Side-chain substitutions in a nanobody against a PH domain-containing protein

The target was a PH domain-containing protein, possibly a single domain of it: MNDVTLMKDTIISYDLENISSEGAEAIVAYKNRIASKATINIYGETGKIIITYSFKKNIISVQEEIISYAPLLNEDSLMVIPISKISYFIDYKGHLKGEKGISYTDIFKNFIEIVPLNI

The binder was a nanobody (VHH) of 120 residues, with the starting sequence: QVQLQESGGGLVQPGGSLRLSCAASGFTLSTKTMYWVRQAPEKGLEWVSTISASRGHTYYKDSVKGRFTVSRDNAKNTLYLQMNSLKPEDAAQYYCATERDEDDPLIMYRGQGTQVTVSS

In silico complex, binder last:
Amino acid sequence: MNDVTLMKDTIISYDLENISSEGAEAIVAYKNRIASKATINIYGETGKIIITYSFKKNIISVQEEIISYAPLLNEDSLMVIPISKISYFIDYKGHLKGEKGISYTDIFKNFIEIVPLNI
Amino acid sequence: QVQLQESGGGLVQPGGSLRLSCAASGFTLSTKTMYWVRQAPEKGLEWVSTISASRGHTYYKDSVKGRFTVSRDNAKNTLYLQMNSLKPEDAAQYYCATERDEDDPLIMYRGQGTQVTVSS
């Protein structure tokens, strides 16, 4: 017998105080109490860094986007401008896998200090 | 049909206080992350504060931390920015904003803004 309540998907947000003084927030999706995806917003004065972890069995797919806030391009919206967008893989110790030598925001160890990968 | 309307700006002396309001319509404010941003003459757009959608975690740029407080009243569908100990450097047009699509953060809705002027 499967416990239906234990199979429920849930989204939990975490305050990542160990990354910067201005703050970061992780929004983590859990499927069957196992982290499946996390979106991390690292706030900054003129923009933000968005890191997305997609958790696979033995590897983590990472998308990192650095964006800036731009002057208004029309009367009722703000535009953000991507400055860089990269994708890469890390293992569950946070070590870069595959292509080496990329410059990236290495915060996985800080992330797992606060965010459980199993709940 | 998202609409945001800022108010509460004005002229204040250094060290003074203002409370900005942002009335939201077309969506439930508590379901979206809300931002305060500002723009001063000859400067780019600057992030000031964020309040998250979930339980309302708050984040501030370092130079306003301890002086500004973001909050919301879900019954009134209204976001606030309490600004204390105002400095000339805080003078700007202030906007509240929210992401248009949570899966595409490249465009945010904003209101028309409210002007804060700080002078002795």

Residues are numbered sequentially along each chain, not by an antibody scheme. All structures were modelled, and every effect on binding came from a computed interface score rather than an experiment.

The site combined strands and loops of the target. An acidic region containing Asp15, Glu22 and Glu25, together with Tyr43, faced the binder's CDR2 and neighboring framework. Target Glu45 and Lys48 formed salt bridges with binder Lys61 and Glu99, respectively. A more hydrophobic region included target Ile50, Tyr69, Leu78 and Val80, and there the binder's CDR3 paired with a target strand through backbone hydrogen bonds. Each mutant was made from the running best, initially the starting design, and compared with it.

1. M108L replaced a CDR3 methionine that lay against target Leu78 and shared a backbone hydrogen bond with it. The mutant was inferior by the score. Leucine could not be placed reliably, but its shorter, branched side chain may have lacked the reach of methionine.

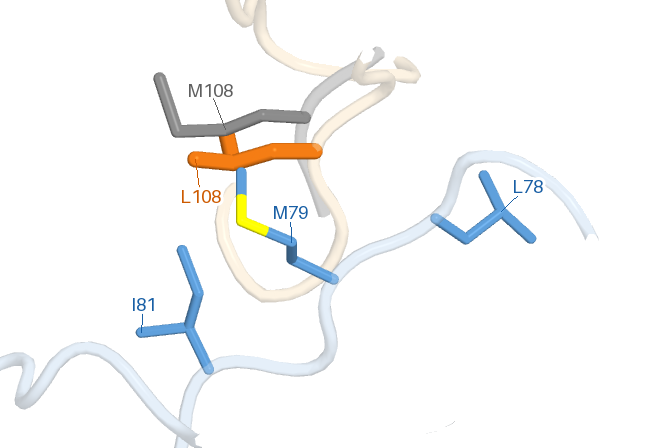
M108L is shown near target Leu78, Met79 and Ile81, with the old side chain in gray, the new one in orange and target residues in blue. These views use one predicted model apiece and draw its polar contacts as dashes; the text follows the consensus of the predictions, so the two can differ.

2. Y59K put lysine in place of a CDR2 tyrosine that rested on target Asp15, Gly23, Glu25 and Tyr43. The result was a large predicted loss, and the mutant's binding geometry was uncertain. Although a positive charge might seem suited to an acidic surface, a flexible lysine probably could not replace the broad packing of the ring.

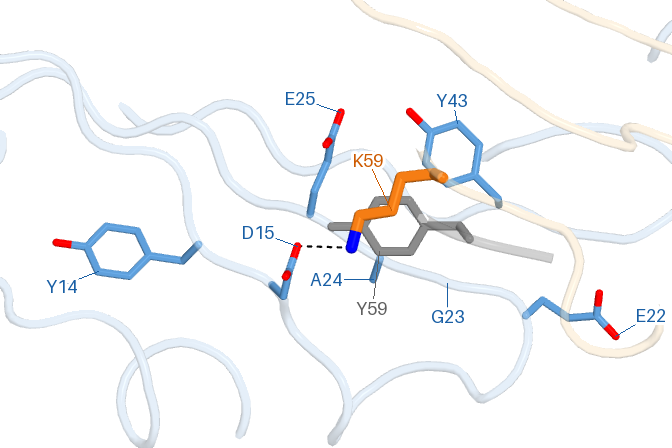
Y59K is shown with target Asp15, Gly23, Glu25 and Tyr43.

3. M108Y exchanged the methionine beside target Leu78 for tyrosine. This substitution was computed to be unfavorable. No dependable model of the new contacts emerged, so the cause remained open, but adding an aromatic ring was evidently not sufficient in itself.

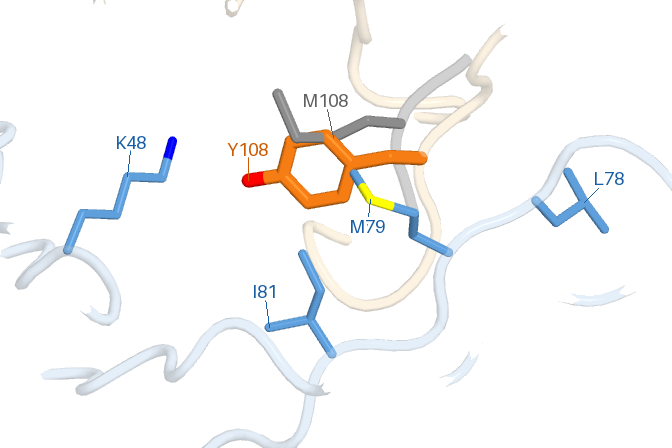
M108Y is shown with target Lys48, Leu78, Met79 and Ile81.

4. Y109R introduced arginine at a CDR3 position where tyrosine only grazed target Asp76. It was predicted to impair binding severely. The arginine's placement was unresolved, and the slight original contact did not explain so large an effect. The tyrosine may have supported the shape of CDR3.

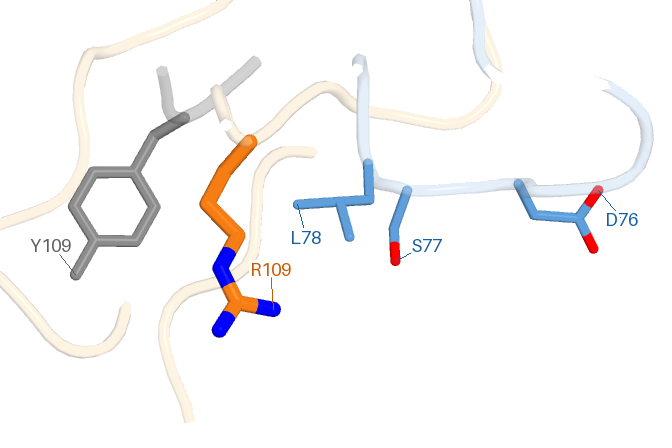
Y109R is shown beside target Asp76, Ser77 and Leu78.

5. Y59D substituted aspartate for the CDR2 tyrosine that covered target Asp15, Gly23, Glu25 and Tyr43. The modelled interface deteriorated sharply, and no trustworthy arrangement was found. Repulsion from the target's carboxylates may have contributed, but because both charges fared badly here, loss of the tyrosine's packing was the likelier common cause.

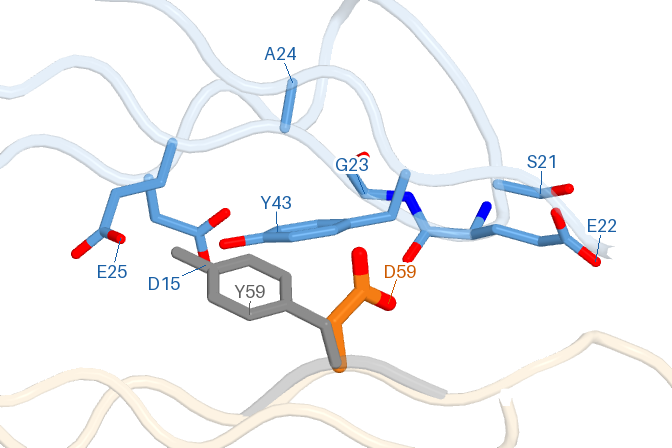
Y59D, overlaid on the earlier design's pose, is shown with target Asp15, Gly23, Glu25 and Tyr43.

6. S52H enlarged a CDR2 serine that made only marginal contact with target Glu25. A predicted loss followed. The histidine's contacts could not be assigned with confidence; one possibility is that its ring needed more room than the position offered.

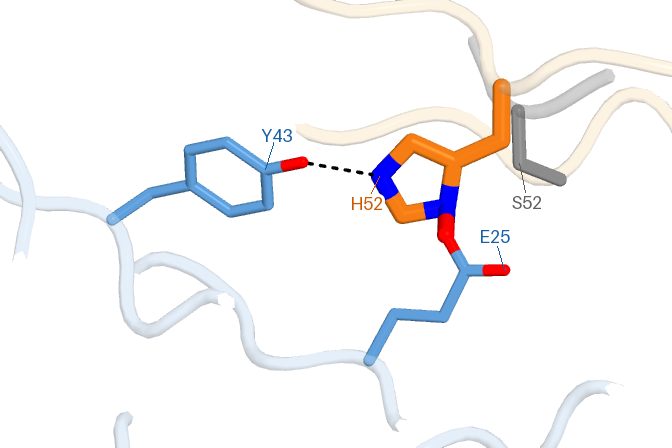
S52H is shown beside target Glu25 and Tyr43.

7. L106A shortened a CDR3 leucine whose backbone was hydrogen-bonded to that of target Val80. The substitution was predicted to impair binding, and the starting design remained the running best. The mutant's structure was uncertain. Since alanine can make the same backbone bond, the loss suggested that the side chain also mattered, perhaps by covering the hydrophobic strand.

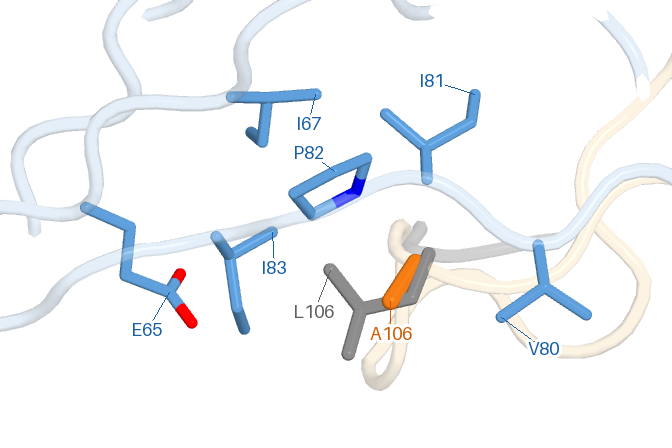
L106A is shown with target Glu65, Ile67 and Val80 through Ile83.

8. M108W placed tryptophan where methionine had packed against target Leu78 and bonded to its backbone. The mutant was superior by the score and became the running best. Trp108 lay against target Tyr69, Met79 and Ile81, and its backbone bond went to Met79, implying a shifted strand pairing. Elsewhere, binder Pro105 gained contact with target Ile83, binder Tyr109 met target Leu78, and binder Arg110 gained a hydrogen bond to the backbone of target Asp76. The large indole probably spanned hydrophobic surface that methionine, leucine and tyrosine covered less well.

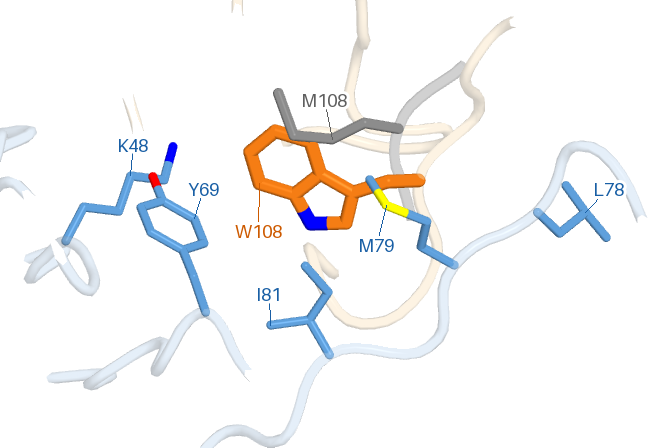
M108W is shown with target Lys48, Tyr69, Leu78, Met79 and Ile81.

9. S52R altered the CDR2 serine, which in the new running best was hydrogen-bonded to target Glu25. It was computed to be strongly unfavorable. The arginine had no well-defined position. As with histidine, a bulky side chain may have fitted poorly where a small hydroxyl sufficed.

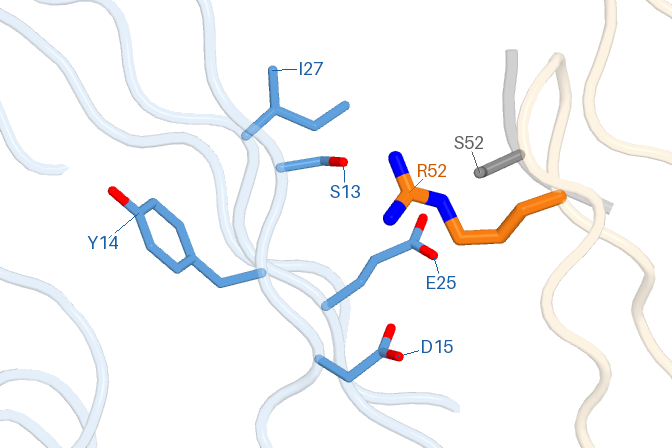
S52R is shown with target Ser13, Tyr14, Asp15, Glu25 and Ile27.

10. L106Y replaced the CDR3 leucine, which now touched target Val80 and Ile83 and paired with the backbone of Ile81. The modelled interface improved, making L106Y/M108W the running best. Tyr106 kept the backbone bond and the contact with Ile83, but had no new partner in this model to explain the gain. Given the loss with alanine, a larger side chain may simply have covered the strand better.

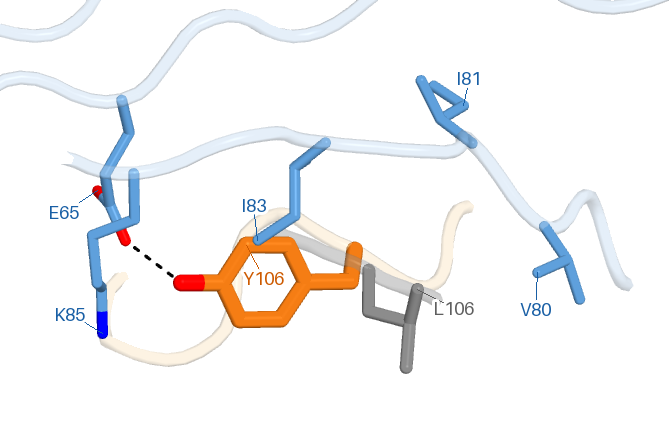
L106Y is shown with target Glu65, Val80, Ile81, Ile83 and Lys85.

11. S52R was made again, this time in L106Y/M108W, where the serine still formed its hydrogen bond to target Glu25. The mutant was far inferior by the score, even though Arg52 formed a salt bridge with Glu25. The cost of accommodating arginine presumably outweighed the attraction: a complementary charge need not help if the side chain fits poorly.

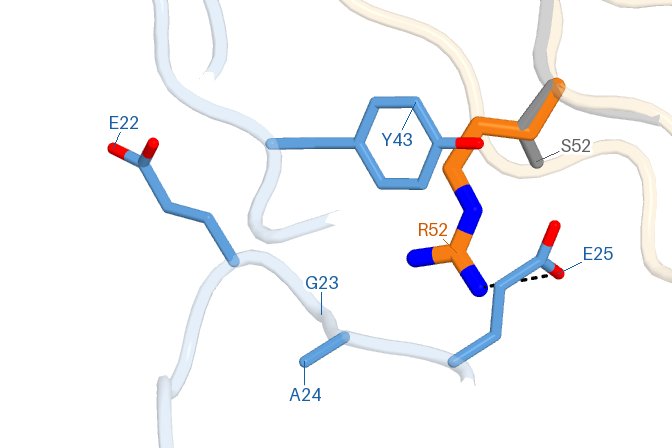
S52R is shown with target Glu22 through Glu25 and Tyr43, with the earlier binder overlaid on the new pose.

12. I107L exchanged a CDR3 isoleucine, which rested against target Leu78, for its isomer. Predicted binding was essentially unchanged, and the running best kept isoleucine. Leu107 touched target Val80 instead, apparently trading one hydrophobic contact for another of similar value.

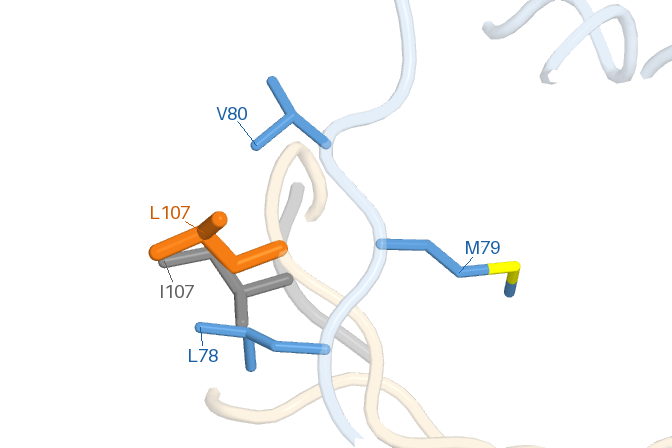
I107L is shown beside target Leu78, Met79 and Val80.

13. W108A removed the indole from a residue that contacted target Tyr69, Met79 and Ile81 and paired with the backbone of Met79. The predicted loss was large. Ala108 only brushed target Ser77 and Leu78, and binder Pro105 lost its contact with target Ile67. This supported the inference that tryptophan anchored CDR3 and helped to seat the neighboring residues.

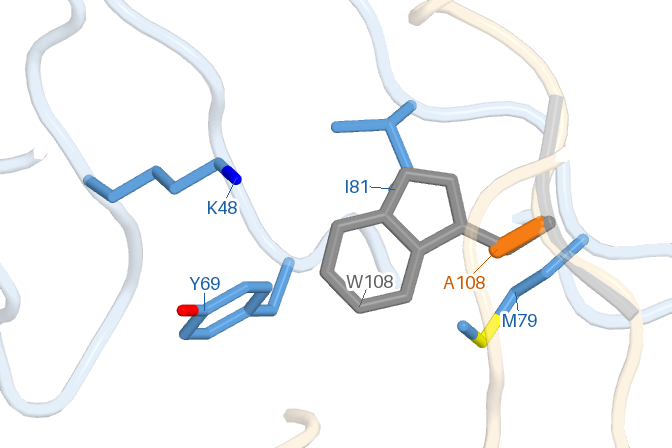
W108A is shown with target Lys48, Tyr69, Met79 and Ile81.

14. T50L put leucine in place of a CDR2 threonine that sat against target Tyr43. The modelled interface deteriorated greatly. Leu50 reached both Tyr43 and Tyr69 of the target, binder Val37 met target Met79, and binder Arg55 gained a salt bridge with target Asp15. However, binder Leu45 lost contact with target Tyr69, and binder Asp62 replaced binder Glu46 as the like charge near target Glu45. The larger residue may have displaced the surrounding framework, so that added contacts did not amount to a better fit.

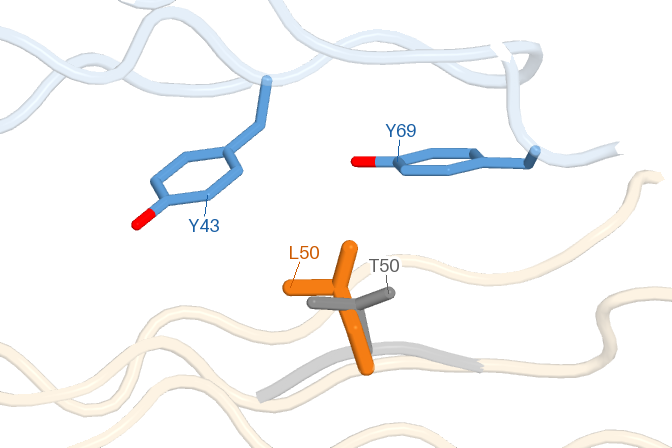
T50L is shown with target Tyr43 and Tyr69, with the earlier binder overlaid on the new pose.

15. Y109G deleted the side chain of the CDR3 tyrosine, which by now lay against target Leu78. This was computed to be highly unfavorable, and the mutant could not be positioned reliably. Glycine may have loosened the loop, but the earlier result with arginine pointed to a need for the tyrosine itself, possibly as a structural support.

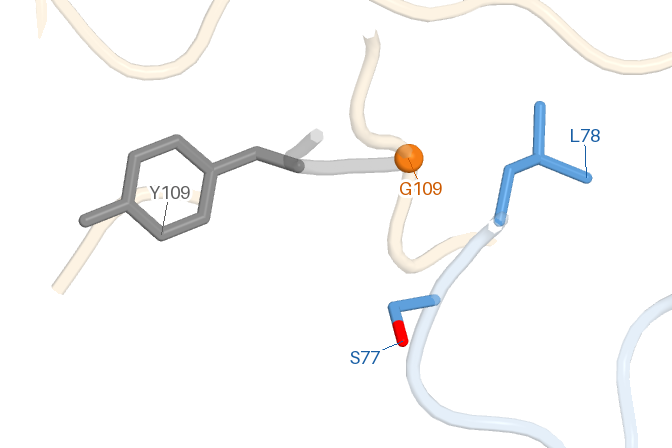
Y109G is shown beside target Ser77 and Leu78.

16. H57F replaced a CDR2 histidine that scarcely reached target Asp15. It was predicted to improve binding and was carried forward. Phe57 packed against target Ser13, Tyr14, Asp15 and Glu25. Binder Arg55 and Tyr59 gained hydrogen bonds to the backbones of target Ser13 and Ala24, respectively, while binder Glu46 lost its packing against target Glu45. The phenyl ring probably lay across the backbone and methylene groups of this region, which offer packing surface even among polar residues.

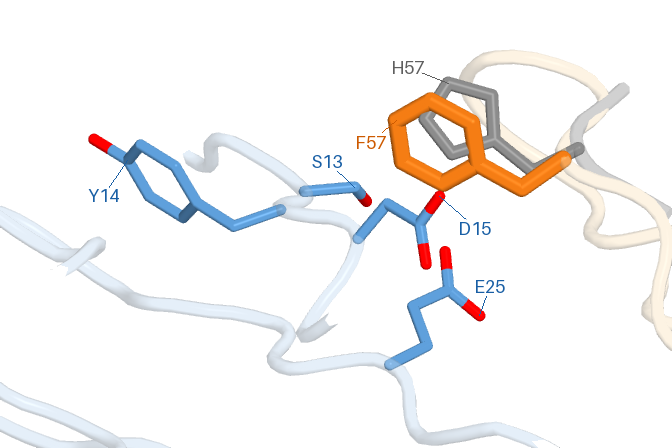
H57F is shown with target Ser13, Tyr14, Asp15 and Glu25.

The best design overall was H57F/L106Y/M108W: QVQLQESGGGLVQPGGSLRLSCAASGFTLSTKTMYWVRQAPEKGLEWVSTISASRGFTYYKDSVKGRFTVSRDNAKNTLYLQMNSLKPEDAAQYYCATERDEDDPYIWYRGQGTQVTVSS

It was far superior to the starting design by the score, and its interface was predicted with confidence. In this model, binder Tyr106 packed against target Val80 and Pro82 and formed a hydrogen bond to Glu65, while binder Trp108 contacted target Tyr69, Leu78 and Val80. Their backbones paired with target Val80 and Leu78, as at the start, rather than with Ile81 and Met79, as in the intermediate models. The exact register was therefore less certain than the pairing itself.

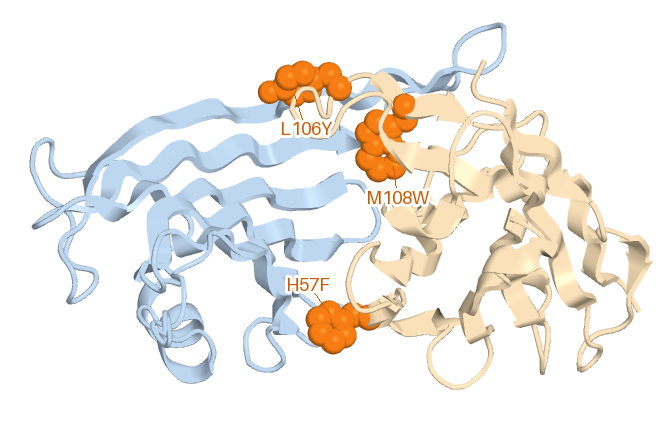
The final complex is shown with the target in pale blue, the binder in pale orange and the side chains that differ from the start as orange spheres.

For this target, the predictions favored a CDR3 that paired with the hydrophobic strand around target Leu78 and Val80 and covered it with large rings: tryptophan at binder position 108 and tyrosine at 106, with Tyr109 retained. Position 107 accepted either isoleucine or leucine. Over the acidic region they again favored aromatic packing, from binder Phe57 and Tyr59, alongside the small hydroxyl-bearing Thr50 and Ser52. Binder Trp47 and Arg110 and the salt bridges from Lys61 and Glu99 also contributed to the modelled interface, although none was varied. The predictions argued against adding bulk at 50 or 52, trimming 106, 108 or 109, using leucine or tyrosine at 108, and exchanging the tyrosine at 59 or 109 for a charged residue, even one complementary to the target.